This site asks a binder to cover exposed aromatic and aliphatic side chains while also satisfying a neighbouring polar surface of amides and charged groups. The target was a winged helix-turn-helix domain-containing protein from Anaerotignum sp., possibly just one domain of it, and the binder was a 67-residue helical minibinder. Nothing was measured in a lab: every structure and outcome here was computed.

Target sequence: MDLGADDYLIKPFDFDELLARIRAMTRKHAGNRNNCFTAGNLTMDMKSHVVTRDGKEITLLPKKFSILEYLLRNKGNVVSREQIEDRIWNYEYSGNSNNVDVYMSKLRKKIDDGYDTKLIHTIRGVGWVLREEEQGGKS

Starting binder: SAMMRRLRRILVWMVENFPYQEVVEALYATASVSRIRSAIAGIEDEFDRRELERILEEEIRRRRRQQ

The predicted pose of the binder on its target:
Amino acid sequence: MDLGADDYLIKPFDFDELLARIRAMTRKHAGNRNNCFTAGNLTMDMKSHVVTRDGKEITLLPKKFSILEYLLRNKGNVVSREQIEDRIWNYEYSGNSNNVDVYMSKLRKKIDDGYDTKLIHTIRGVGWVLREEEQGGKS
Amino acid sequence: SAMMRRLRRILVWMVENFPYQEVVEALYATASVSRIRSAIAGIEDEFDRRELERILEEEIRRRRRQQ
């Protein structure tokens, strides 16, 4: 094991503090289900590959499922077209850059159509973000 | 070492259950940046490792700007 000088001279990882942070994160997400990612009333179960919104199952083909997973794993952070291509199509697959926009449009329809609160947002010129948004009409 | 294997297993579990940003923020509260980089480097999944590394470096820069 190569420990490096900085690691050797610094206090060990505070395991109790980490566990306390994990407990806080679990409470914030209102559930203790393993291998699940959520945003608002959207849930993705990584073991069963079941996606629901408001308790209603959403059927996603593999690419859309993978994109939604990536967005959920980056919840709150904008992801670029290039990041999606690299994650979903592998960065060695360069012939289909236009496909990201098509997949994102179809994914947004599957996830957000019929709901007042939209979870997937386009950030023009930058990419896309999945986030829980306080949908306040007027301030 | 057994401690590092346990830490790596917990980190993999965290990545499976929480968004990357929350994982990085929890780690940032519990160890030095050097220790955090070591922990992330032990993640076997290349894409998770790359995403966590990117987000860690962005978090470091963000915190420096806020001072």

At the start, binder helices 1 and 2 and their connecting loop covered the target's Phe13, Phe15, Leu18, Ile22 and Met25. The beginning of helix 2 met the target's Arg73 to Asn77 stretch, and helix 4 reached its Tyr70, Asn74, Asp86 and Arg87. Each variant was made from, and compared with, the best design so far, called the current lead.

## Variant 1: E22I

With E22I, binding was predicted to be severely compromised. The binder's Glu22, in helix 2, had hydrogen bonded to target His29, and with isoleucine the binder could no longer be placed reliably. Isoleucine cannot make that bond and its branched side chain suits a helix less well, so either change may have contributed. Glu22 stayed.

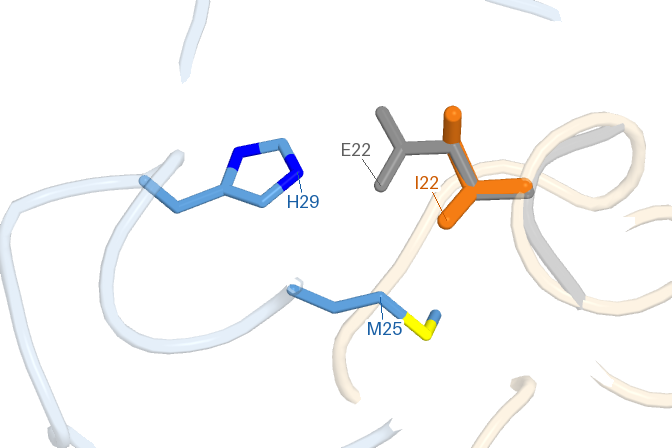
E22I laid onto the earlier design's pose, with the old side chain gray, the new one orange, and target Met25 and His29 blue. These views use one predicted model apiece and draw its polar contacts as dashes; the text goes by what most predictions agree on, which may be fewer bonds.

## Variant 2: R35Y

The sequence containing R35Y was predicted to bind more tightly. In binder helix 3, Arg35 had rested against target Asp7 and Phe13, whereas tyrosine lay against Pro12 and Phe13. The binder's Met3 also gained contact with target Phe13. An uncharged side chain plausibly suited this nonpolar patch better than arginine did. The variant became the current lead.

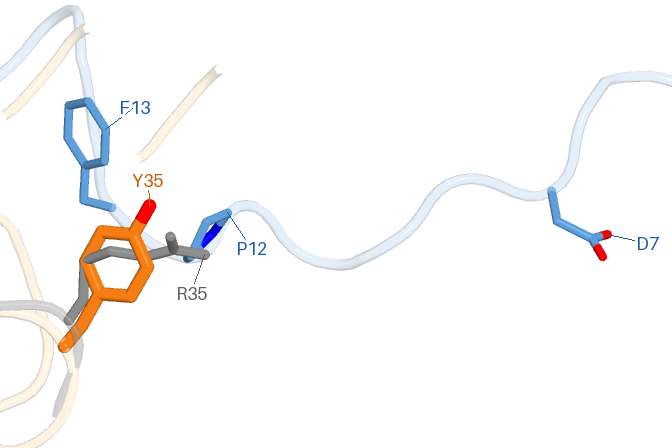
R35Y beside target Asp7, Pro12 and Phe13.

## Variant 3: M3P

In silico, the M3P variant's affinity was on par with the current lead. Met3, near the start of binder helix 1, had leaned on target Phe13, which proline only grazed. That contact appeared dispensable, and proline is often tolerated in the first turn of a helix. The edit was not kept here.

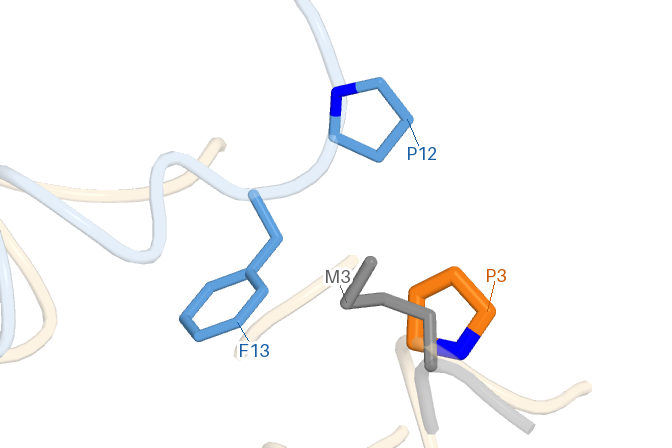
M3P near target Pro12 and Phe13.

## Variant 4: P19N

The P19N variant was predicted to engage the target less strongly than the current lead did. The binder's loop residue Pro19 had contacted target Lys75, and asparagine reached Arg73 as well. Binder Ala26 gained contact with target Met25, but binder Glu22 lost a salt bridge to target Lys28. That loss, or a more flexible loop, may have outweighed the additions. The edit was set aside.

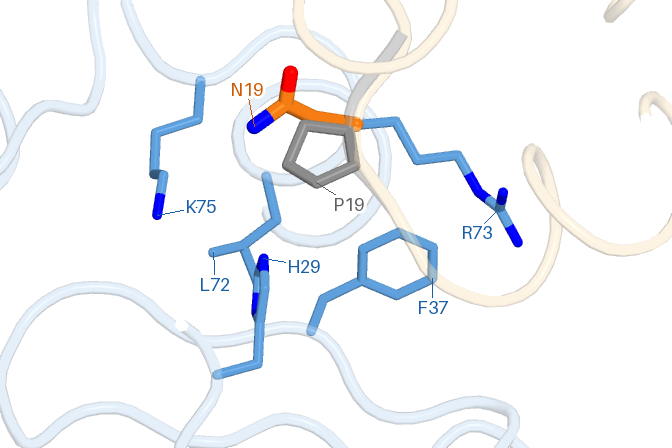
P19N among target His29, Phe37, Leu72, Arg73 and Lys75.

## Variant 5: Q21M

Grafting Q21M onto the current lead loosened its modelled grip. Gln21, in binder helix 2, had hydrogen bonded to target Asn77, while methionine hardly reached it. The two side chains are similar in size, which suggests that the amide was what mattered. Gln21 was retained.

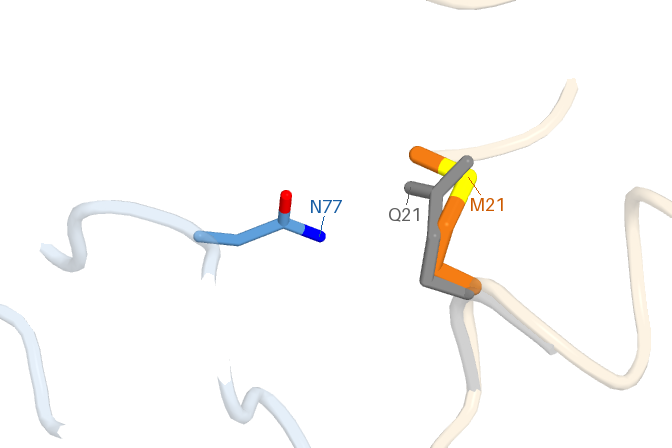
Q21M next to target Asn77.

## Variant 6: V15M

Judged against the current lead, the V15M variant's predicted hold was looser. This helix 1 position bonded to target Arg73 through its backbone, before and after the edit. Elsewhere, binder Ser32 gained a backbone bond to target Pro12, but binder Ala26 lost contact with target Arg21 and binder Glu51 lost its bond to target Asn74. The longer side chain may have shifted how the binder sat. Val15 stayed.

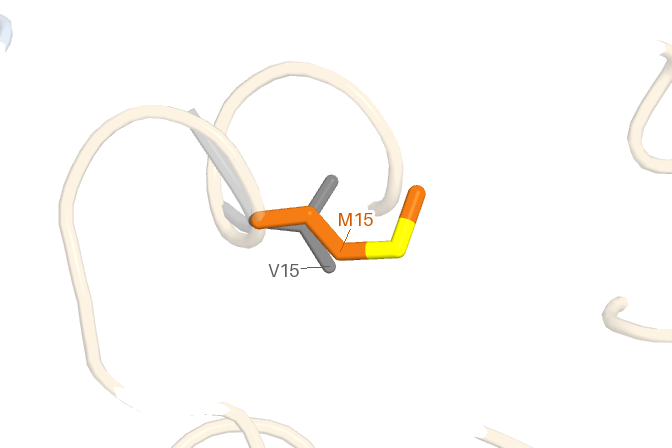
V15M, with no target residue close enough to be drawn.

## Variant 7: E51N

With E51N, predicted binding was essentially untouched. In binder helix 4, asparagine preserved Glu51's hydrogen bonds to target Tyr70 and Asn74 but gave up its packing against Tyr70. Binder Phe47 and Ile55 gained contacts with target Asp86 and Asn77, respectively. A neutral hydrogen bonding group could apparently stand in for glutamate, but the edit was not adopted.

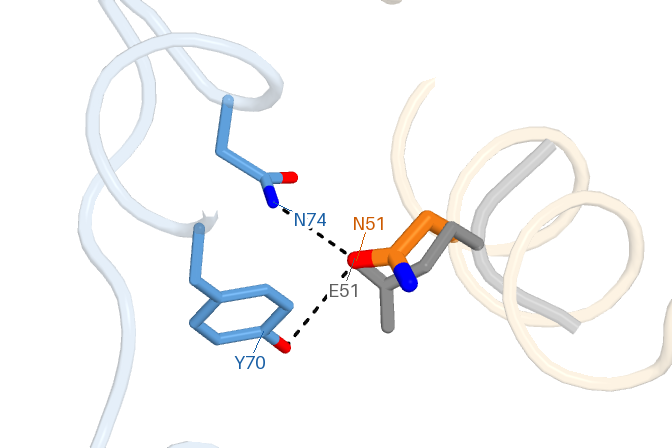
E51N facing target Tyr70 and Asn74.

## Variant 8: F18Y, A26T, T30D, R54L

The sequence containing F18Y, A26T, T30D and R54L was predicted to bind far more loosely, and gave no trustworthy bound arrangement. The binder's loop residue Phe18 had covered target Met25, Thr26 and His29. In helix 2, binder Ala26 had met target Arg21, while binder Thr30 had touched target Glu17 and Leu18 and shared a backbone bond with Asp14. In helix 4, binder Arg54 had bonded to target Asn74.

Placing aspartate beside two target acids could have caused repulsion, and leucine could not replace arginine's hydrogen bond, but no single edit could be blamed. All four were dropped.

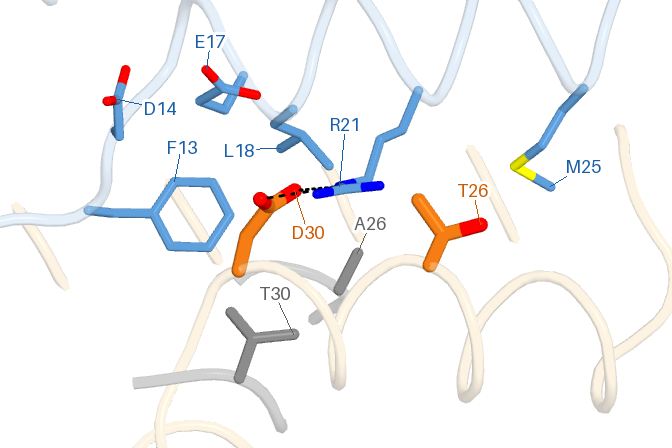
T30D and A26T with target Phe13, Asp14, Glu17, Leu18, Arg21 and Met25.

## Variant 9: E16D, Y35F, F47L, R54K

The computed affinity of the variant carrying E16D, Y35F, F47L and R54K declined sharply, and its placement became uncertain. Binder Glu16, in helix 1, had only brushed target Asn35, Phe37 and Arg73. The binder's Tyr35 had contacted target Pro12 and Phe13, its Phe47 target Arg87, and its Arg54 target Asn74. Each swap was conservative, yet each changed reach, shape or hydrogen bonding, and their effects could not be separated. None was kept.

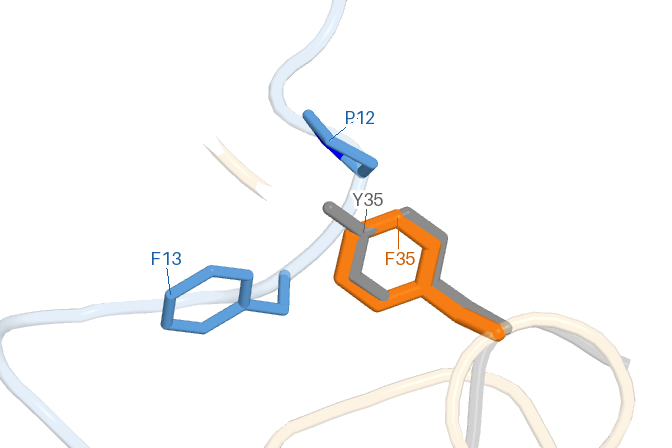
Y35F laid onto the earlier design's pose, beside target Pro12 and Phe13.

## Variant 10: E51D

The E51D variant was predicted to engage the target more strongly than the current lead did. Aspartate kept the hydrogen bond and packing with target Tyr70. The bond to target Asn74 was missing here, although it appeared in later structures. The contacts alone did not explain the gain; perhaps a shorter acid reached Tyr70 with less flexibility to give up. This became the current lead.

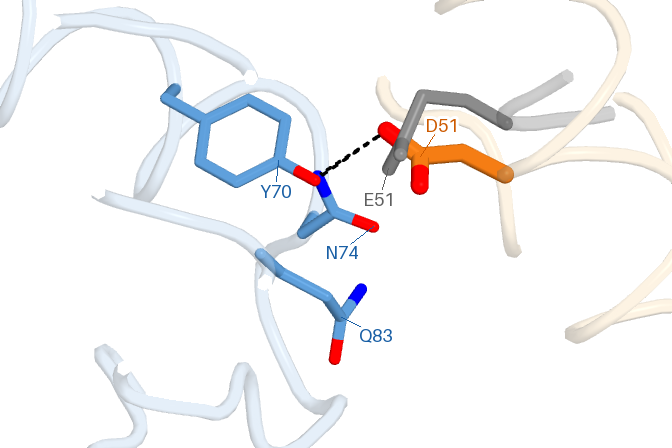
E51D with target Tyr70, Asn74 and Gln83.

## Variant 11: Y35T

Grafting Y35T onto the current lead left its predicted grip about the same. Threonine gave up the contacts with target Pro12 and Phe13 and made no lasting replacement. The earlier benefit of R35Y may therefore have owed more to removing arginine than to adding a ring. Tyr35 remained in the binder.

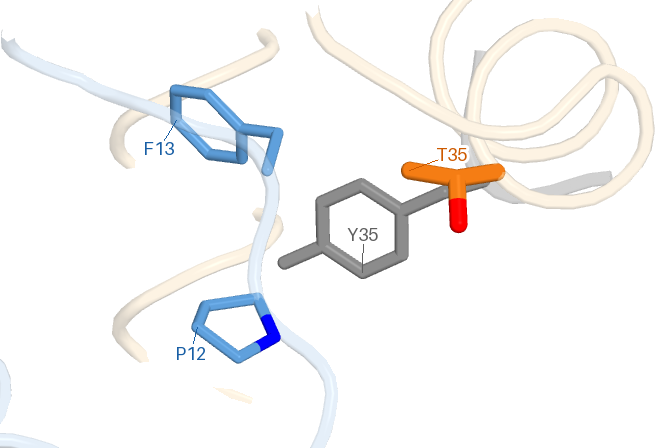
Y35T near target Pro12 and Phe13.

## Variant 12: F18I, P19S, V23I, R54T

Judged against the current lead, the variant with F18I, P19S, V23I and R54T had a much looser modelled hold. In the binder's loop, Ile18 kept target Met25 but lost Thr26 and His29, while Ser19 kept target Lys75 but lost Phe37. Binder Ile23, in helix 2, lacked valine's faint contact with target Met25, and binder Thr54 lacked the bond to target Asn74.

Binder Met14 also lost target Met25. New contacts from binder Glu22 to target Met25 and Lys75, and from binder Ser32 to target Pro12, did not compensate. Thinner loop packing and the missing hydrogen bond were both plausible causes. The set was discarded.

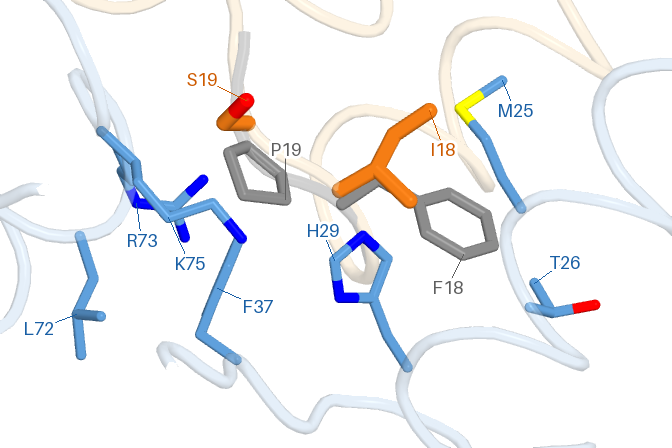
P19S and F18I among target Met25, Thr26, His29, Phe37 and Lys75.

## Variant 13: L7A, P19L, I55F, E58D

With L7A, P19L, I55F and E58D together, binding was expected to be badly compromised, and no dependable complex emerged. Binder Leu7, in helix 1, had contacted target Phe13, and binder Pro19 had met target Phe37 and Lys75. In binder helix 4, Ile55 had rested on target Asn77, which the binder's Glu58 only skimmed. Removing nonpolar surface in one place while adding bulk in others might have spoiled the fit, though no edit was isolated. The current lead stood.

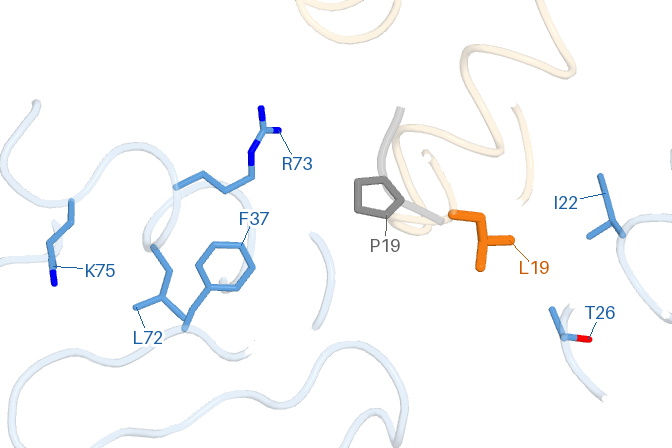
P19L with target Ile22, Thr26, Phe37, Leu72, Arg73 and Lys75.

## Variant 14: I10M

The sequence containing I10M was predicted to bind more loosely. At this helix 1 position, both side chains contacted target Phe15 and Leu18, so the contacts offered no explanation. Compact isoleucine may have filled the space better than flexible methionine, and it was retained.

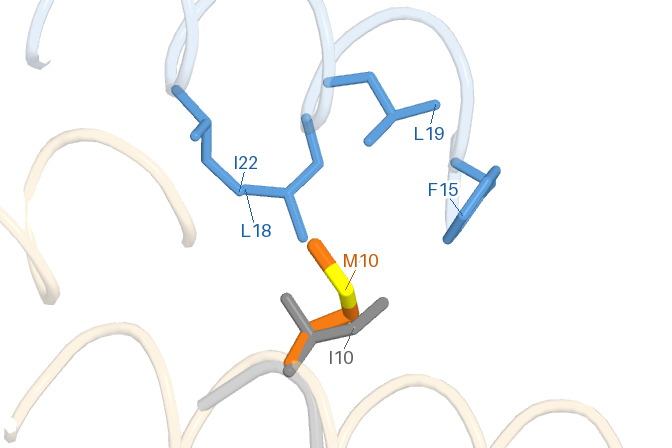
I10M against target Phe15, Leu18, Leu19 and Ile22.

## Variant 15: R54I

In silico, the R54I variant's affinity declined relative to the current lead. The hydrogen bond from binder Arg54 to target Asn74 gave way to a glancing contact with target Gln83. This single edit suggested that the position needed reach and a hydrogen bond donor. The combinations carrying leucine, threonine or lysine there were compatible with a preference for arginine, without proving it. Arg54 stayed.

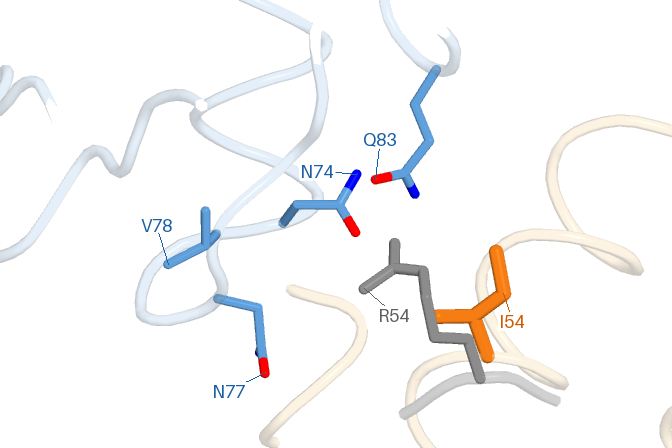
R54I near target Asn74, Asn77, Val78 and Gln83.

## Variant 16: M3P, V12A, P19N, A26V

The variant combining M3P, V12A, P19N and A26V was predicted to engage the target more strongly, and became the current lead. Binder Val26 settled against target Arg21 and Met25, which alanine had scarcely reached. Binder Asn19 traded target Phe37 for Arg73 while keeping Lys75. In helix 1, binder Pro3 only grazed target Phe13, and position 12 made no persistent target contact either way.

Elsewhere, binder Phe18 gained target Ile22, binder Glu22 took up target Met25 as binder Met14 lost it, and binder Glu46 hydrogen bonded to target Tyr91. Better filling by valine is a tempting explanation, since on an earlier lead M3P alone had been neutral and P19N alone unfavorable. However, neither A26V nor V12A was tested alone, so the credit belongs to the combination.

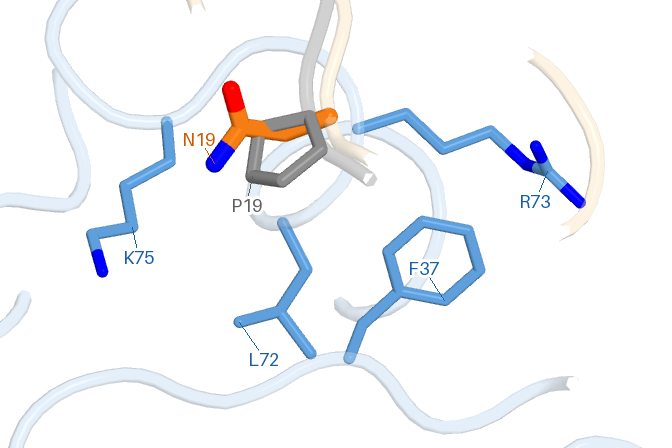
P19N beside target Phe37, Leu72, Arg73 and Lys75.

## Variant 17: D51S

Grafting D51S onto the current lead loosened its computed grip. Binder Asp51 had hydrogen bonded to target Tyr70 and Asn74, but serine made only marginal contact with either. The salt bridge from binder Arg50 to target Asp86 also disappeared. Because neutral asparagine had been tolerated, insufficient reach seemed a likelier cause than lost charge alone. Asp51 was kept.

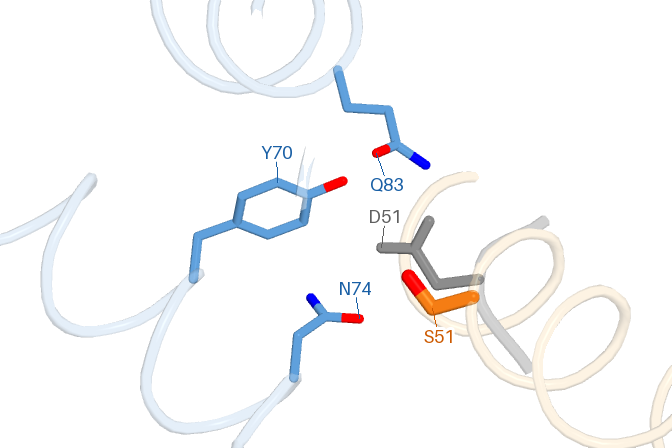
D51S with target Tyr70, Asn74 and Gln83.

## Variant 18: F47Q

Judged against the current lead, the F47Q variant's predicted hold was far looser. Phe47, in binder helix 4, had lain across target Asp86 and Arg87. Glutamine contacted and hydrogen bonded to Arg87 but lost Asp86. Bonds from binder Glu46 to target Tyr91 and from binder Asp51 to target Asn74 vanished too, while binder Glu16 switched from a backbone to a side-chain bond with target Asn35. A flat ring can pack well against charged side chains, and this one probably helped seat helix 4. The edit was rejected.

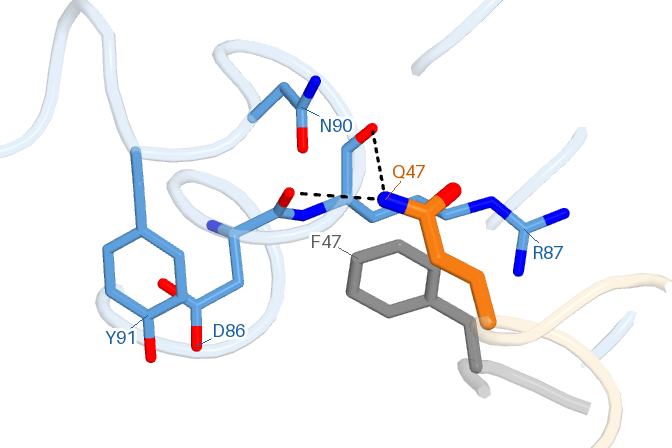
F47Q beside target Asp86, Arg87, Asn90 and Tyr91.

## The final design and what the target wants

The best design overall was variant 16, carrying M3P, V12A, P19N, A26V, R35Y and E51D. Its predicted binding was far better than the starting design's, and its interface was modelled with confidence.

Final binder: SAPMRRLRRILAWMVENFNYQEVVEVLYATASVSYIRSAIAGIEDEFDRRDLERILEEEIRRRRRQQ

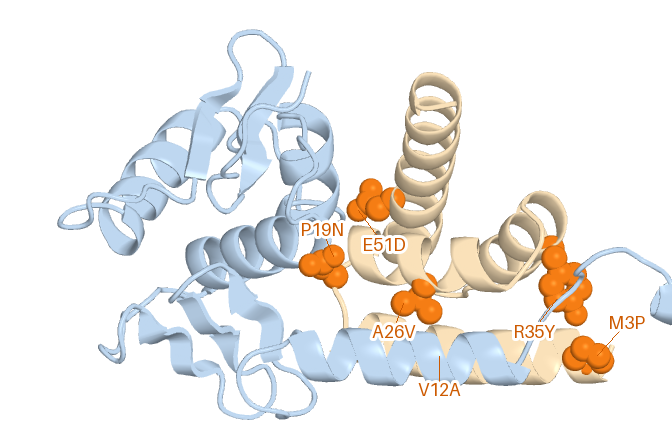
The whole final complex, with the target pale blue, the binder pale orange, and side chains that differ from the start as orange spheres.

On the target's nonpolar face, the predictions favor hydrophobic cover from binder Leu7, Ile10, Trp13, Met14, Phe18 and Val26. Of these, only position 10 was tested alone, and it preferred isoleucine to methionine. Backbone bonds from binder Val15 and Tyr20 to target Arg73, and from binder Thr30 to target Asp14, were present at both start and finish. Binder position 3 was tolerant, position 35 accepted tyrosine or threonine, and asparagine at 19 was carried forward only alongside other edits.

For polar contacts, the predictions favor binder Gln21 for target Asn77, binder Glu22 for target His29, and binder Arg54 for target Asn74. They also favor aspartate at binder position 51, facing target Tyr70, and an aromatic ring at 47, over target Asp86 and Arg87. They argue against replacing those hydrogen bonding side chains with hydrophobic ones, shortening position 51 to serine, putting methionine at 15 or arginine at 35, and trading the ring at 47 for an amide, even one that adds a hydrogen bond.